Target, a HEAT repeat domain-containing protein from Acutalibacter (possibly a single domain of it): MKGTVKMGKLEKIEKFATKGKVDKLLSFLHDPDRQVCLRAIEALGGFTSQIDVLGALAEMMDDGDVVQRKAAAESFASSEGSYAESVLMHRLEQETDAGVKEAMRESLASIKSHTK

Starting design, a 90-residue minibinder: DEARKVSAEPAAWKNKNTGRVSVILNVTVGGETKGFFISYEDKKVSVSAQKGTIDDEEVLKLAEEVVESQDKELAEKLAKLILKKLEEQQ

A model of the two together, with the target as the first chain:
């Protein structure tokens, strides 16, 4: 049963996301394990109506490596509202990596398609 | 009259690692919403719109007050000032 003993962080992220425990999810963004950080980024995408979440993901687009920035941009795809759109449009002007820019544009299109 | 009906909603967050305070200023003019961004770090404020940074001294001073208070009336005053400055630069 070694795998179930070691499932903690990723399984906790799933459970916290289901229960809406945003503060717990935010704490995993600082986890040194990249897989844990990336999973938390993905899960937080469902909570971008909360400014602390939107801000943390926006900062990941500033401060993260290429993989983290792309994951943060992708996490906005299901977002709604003008704050999420504004964040992506602003960050797109600053981003230099073509893959991250593409992810930002795709998420922008998704937001615009369901916030009309 | 519709051009004068500017509303703004400030929303702010702080980066615990850097101490940077960021404010999104969602500005509504005539049914359209635009985002202006204020960043305050190391005693320096910056303001940007989608087309780039805004270096006007009056804008920067008011933006610093908005970071401090996050007051909606100040945010609306700042939004109007930014819009005026952008129109002057066309």

The site is a helical surface running from the target's Ile51, Gly55, Glu59 and Asp63 to its Ser82, Tyr83, Ser86, Val87, Met89 and His90. The binder covers it with four strands and a loop. All structures and shifts in binding are computed, with no measurement to confirm them. Changes are always to the binder, and each candidate is compared with the reference, the best design so far.

F37S+Q50L is expected to be a much weaker binder than the starting design. The binder's Phe37, on strand 3, lies against the target's Ser86, Val87 and His90, and its loop residue Gln50 against Met89. The candidate has no reliable pose. Losing the ring plausibly leaves a gap, but the two changes cannot be separated.

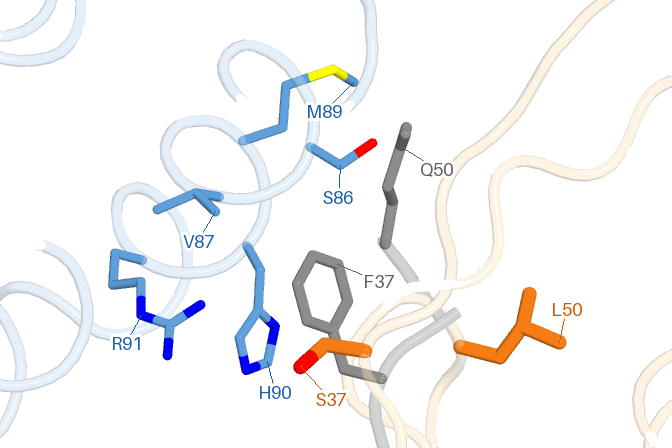
F37S+Q50L near the target's Ser86, Val87, Met89 and His90, with old side chains gray, new ones orange and target residues blue. In every panel, a dashed line is a polar contact in that particular model; some don't hold up in repeat predictions, and the text doesn't count them.

A12Q is predicted to be beneficial and becomes the reference. On strand 1, Ala12 grazes the target's Ile51 and Asp52, and glutamine grazes only Ile51. The gain may be indirect: the binder's Pro10 backbone now hydrogen-bonds to Tyr83, and its Asn26 to the Ser82 backbone, although its Trp13 stops packing against Glu59.

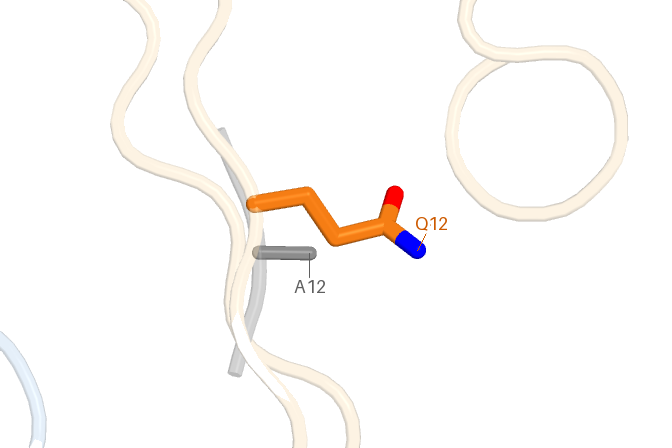
A12Q, with no target residue near enough to be drawn.

A11G+F37Y is predicted to destabilize the complex severely. The binder's Ala11, on strand 1, rests on the target's Ile51 and Tyr83, and Phe37 on Ser86 and His90. Glycine removes a methyl and loosens the strand, while tyrosine adds a hydroxyl that needs room. Either could explain why no convincing pose emerges.

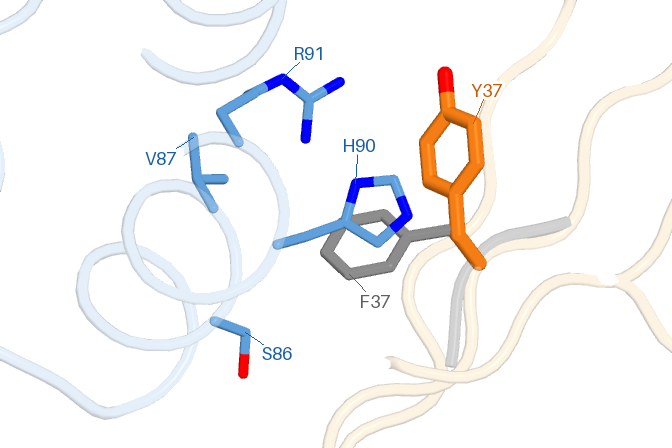
F37Y laid onto the reference pose, by the target's Ser86, Val87 and His90.

I24Y+F37W is expected to hurt badly. Ile24, on strand 2, sits against the target's Tyr83. Both changes enlarge residues that already touch the target, so crowding may be why this binder cannot be placed with confidence.

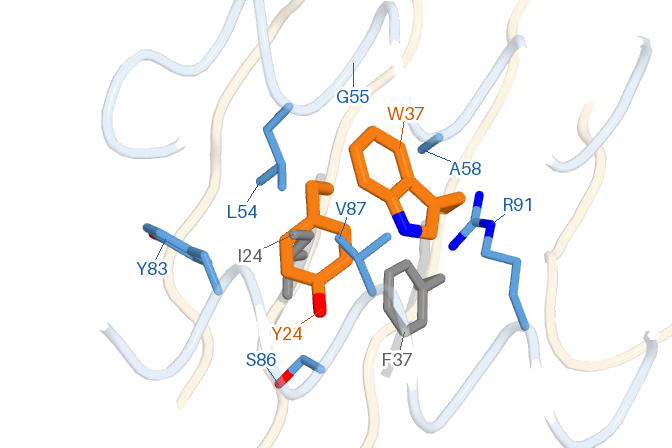
I24Y+F37W, with target residues including Tyr83, Ser86 and Val87.

W13M is predicted to be very harmful. Trp13, on strand 1, covers the target's Ile51 and Gly55 and hydrogen-bonds to Glu59. Methionine stays hydrophobic but offers neither a flat ring to lie over glycine nor an NH for the carboxylate, which probably accounts for the uncertain pose.

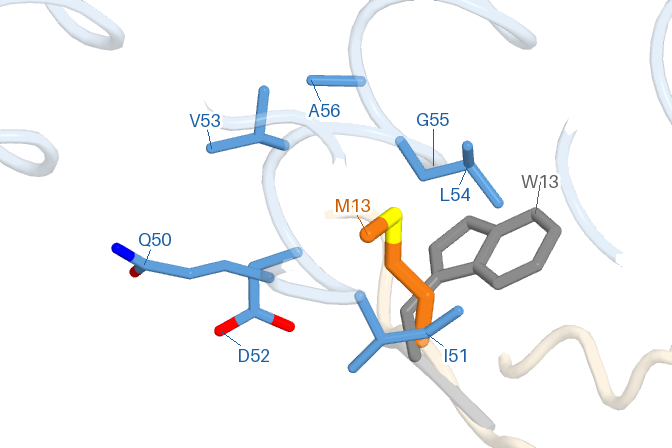
W13M laid onto the reference pose, near the target's Ile51, Asp52 and Gly55.

A11L is expected to be a weaker binder. Leucine still touches the target's Ile51 and Tyr83, but the Pro10 backbone bond to Tyr83 disappears, as do Asn26's packing on Ser82 and its bond to that residue's backbone. The extra bulk seems to nudge the strands out of place.

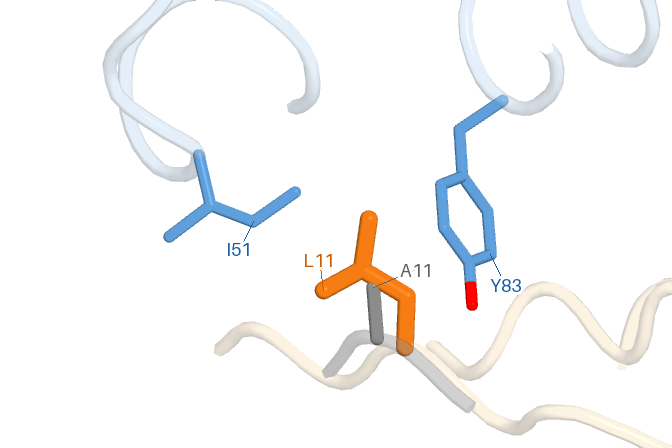
A11L beside the target's Ile51 and Tyr83.

A11P+N26F is predicted to be strongly deleterious. Asn26, on strand 2, hydrogen-bonds to the target's Ser82 and Ser86 and packs against Tyr83. A phenyl ring cannot make those bonds, and proline at 11 may distort strand 1. No trustworthy pose remains to show which matters more.

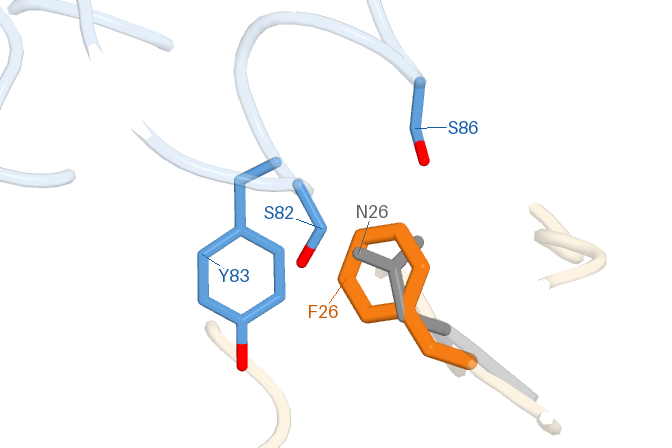
N26F laid onto the reference pose, facing the target's Ser82, Tyr83 and Ser86.

With W13Q+N26Q, the candidate is expected to be a far weaker binder, and its placement is uncertain. Glutamine can donate hydrogen bonds at either position. However, it lacks the broad face Trp13 presents to the target's Ile51 and Gly55, and it may be too long to meet Ser82 and Ser86 as Asn26 does.

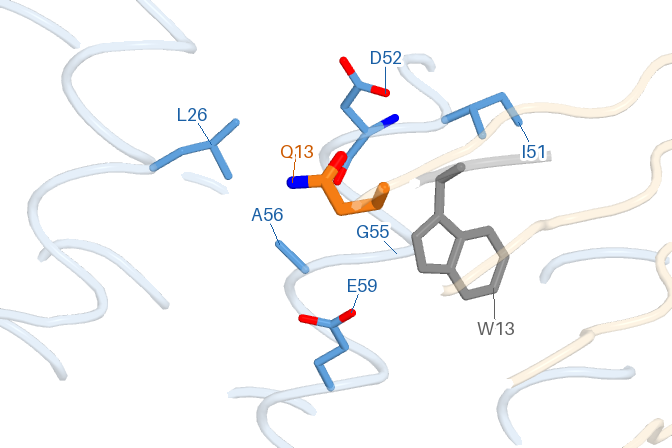
W13Q near the target's Ile51, Gly55 and Glu59.

S22I+Q50V is expected to hurt. Ser22, on strand 2, brushes the target's Glu59, whereas isoleucine makes no lasting contact. Valine at 50 keeps Met89 but loses glutamine's contact with Glu93, and the Pro10 backbone bond to Tyr83 also goes. Both changes remove polar groups near target glutamates, which may contribute.

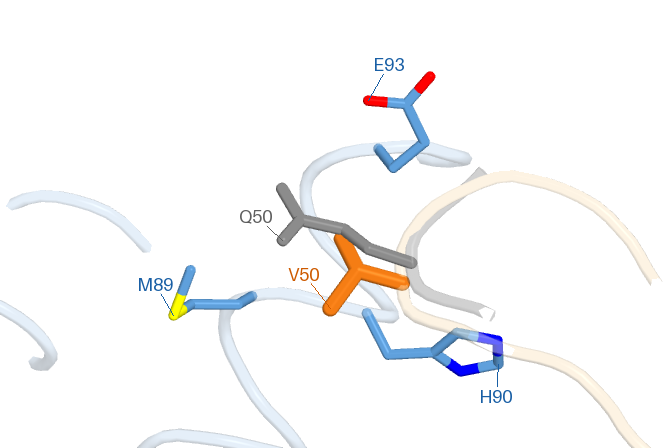
Q50V by the target's Met89, His90 and Glu93.

S22A is predicted to destabilize the complex greatly, leaving no dependable pose. Ser22's faint contact with the target's Glu59 hardly explains so large an effect. Its hydroxyl, also absent from isoleucine, may support the local polar surroundings.

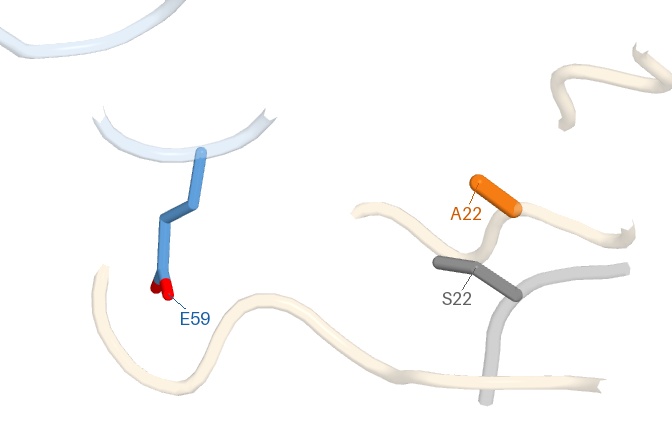
S22A and the target's Glu59.

R20L is predicted to be highly harmful and also yields no clear pose. Arg20, on strand 2, forms a salt bridge with the target's Asp63 in the starting design, though in the reference it only skims Glu59 and Asp63. Its positive charge probably suits this acidic patch even without close contact.

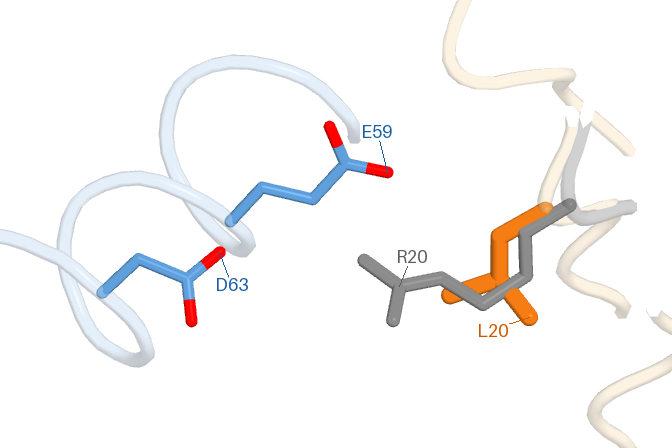
R20L laid onto the reference pose, near the target's Glu59 and Asp63.

P10L is predicted to stabilize the complex, and joins A12Q in the reference. Position 10, on strand 1, keeps its backbone bond to the target's Tyr83. The neighboring Glu9 trades its own backbone bond to Tyr83 for packing on that residue and a hydrogen bond to Ser82, while Asn26 stops packing on Ser82. Removing proline's constraint may let the strand settle better.

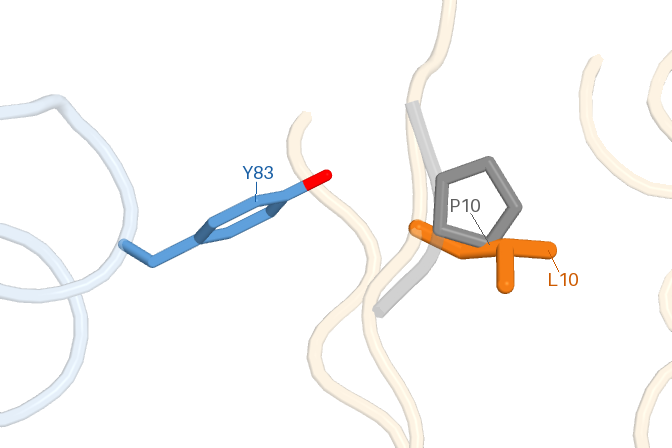
P10L next to the target's Tyr83.

E9I+Q50D is expected to hurt severely, with no credible pose. Isoleucine cannot keep Glu9's side-chain bond to the target's Ser82. Aspartate replaces the glutamine lying on Met89 and brings negative charge near Glu93. Either could be responsible.

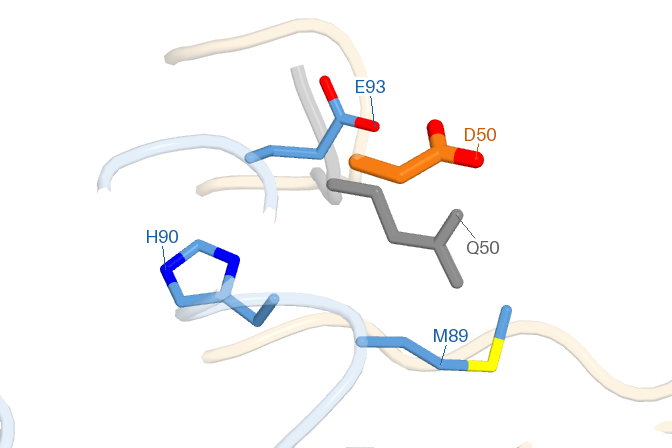
Q50D laid onto the reference pose, by the target's Met89, His90 and Glu93.

Q50G alone is predicted to be strongly deleterious. Glycine gives up the packing on the target's Met89 and only grazes Glu93. Farther away, the hydrogen bonds from Glu9 to Ser82 and from Trp13 and Asn15 to Glu59 vanish, suggesting that the whole binder shifts.

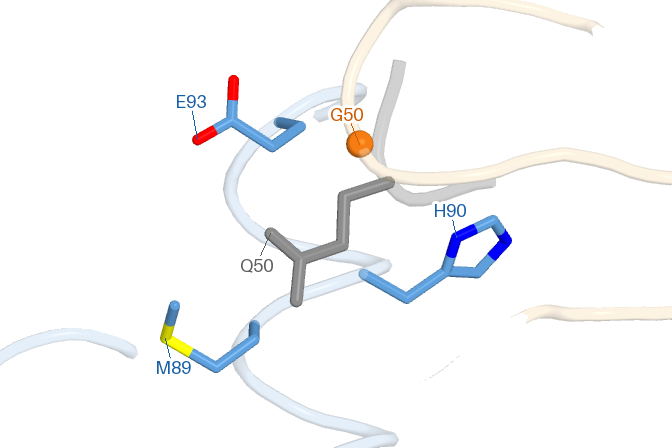
Q50G near the target's Met89, His90 and Glu93.

A3E+Q50G is predicted to be roughly neutral, and the reference stays. Loop position 3 has no persistent target contact as either residue. Gly50 leaves Met89 and lightly touches the target's His90, Glu93 and Gln94, and the binder's Ala49 loses its backbone bond to His90. The contacts do not show how A3E offsets the cost of Q50G.

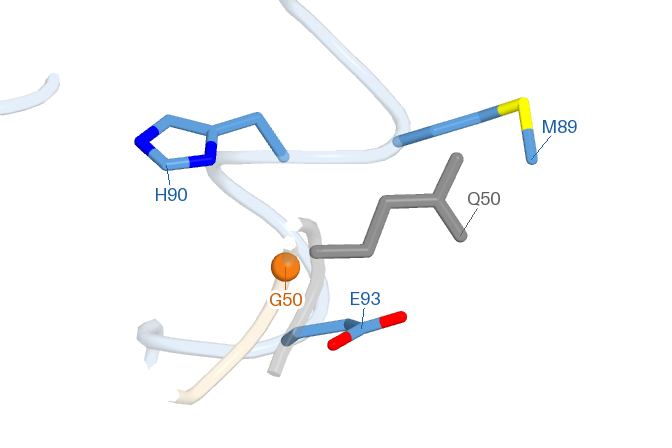
Q50G from A3E+Q50G, with the target's Met89, His90 and Glu93.

N26D is predicted to destabilize the complex sharply, and no reliable pose is found. The binder's Asn26 hydrogen-bonds to the target's Ser86 and to both the side chain and backbone of Ser82, while resting on Tyr83. Aspartate has nearly the same shape, but it is charged and its side chain cannot donate a hydrogen bond, so the amide itself appears to matter.

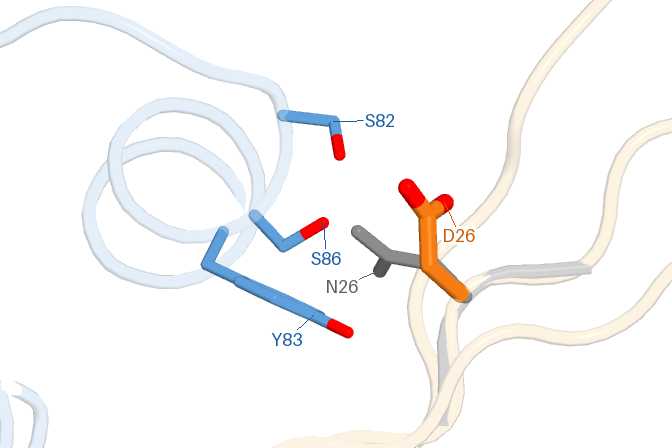
N26D laid onto the reference pose, by the target's Ser82, Tyr83 and Ser86.

Q50G+D55E is expected to be a stronger binder and becomes the reference. Gly50 now makes backbone hydrogen bonds to the target's His90 and Gln94, and the binder's Lys51 makes one to Glu93, in place of the Met89 packing and the Ala49 bond to His90. The binder's loop position 55 stays off the target before and after. Given the result for Q50G alone, D55E may act indirectly, perhaps by favoring this loop shape.

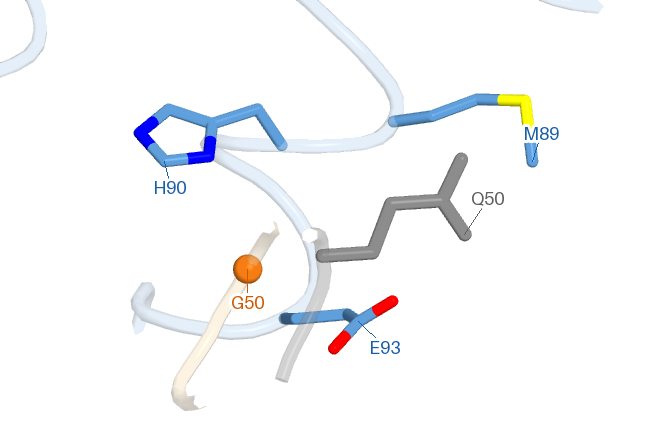
Q50G from Q50G+D55E, with the target's Met89, His90 and Glu93.

The best design overall carries P10L+A12Q+Q50G+D55E. Its interface is modelled with confidence, and it is expected to be a far stronger binder than the starting design.

Final design: DEARKVSAELAQWKNKNTGRVSVILNVTVGGETKGFFISYEDKKVSVSAGKGTIEDEEVLKLAEEVVESQDKELAEKLAKLILKKLEEQQ

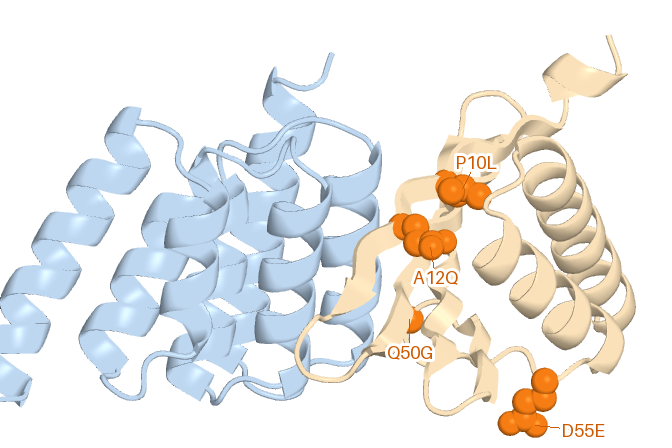
The final complex, with the target pale blue, the binder pale orange and the side chains that differ from the start as orange spheres.

The predictions favor a binder with close-fitting nonpolar side chains on this target's helices: a small Ala11 against Ile51 and Tyr83, Ile24 on Tyr83, a broad Trp13 over Ile51 and Gly55, and Phe37 on Ser86, Val87 and His90. The evidence for Ile24 and Phe37 comes only from paired changes. Among polar contacts, they favor the short, neutral amide of Asn26 at the target's Ser82 and Ser86, with the binder's Glu9 also bonding to Ser82. The target's acidic Glu59 and Asp63 appear to suit hydrogen-bond donors and positive charge, supplied by Trp13, Asn15 and Arg20, with Ser22 nearby.

The predicted gains come from positions that touch the target lightly, through the backbone or not at all: Leu10 and Gln12 on strand 1, and Gly50 together with Glu55 in the loops. The predictions argue against extra bulk at binder position 11, an acid at 26, losing the ring at 13, the charge at 20 or the hydroxyl at 22, and glycine at 50 on its own.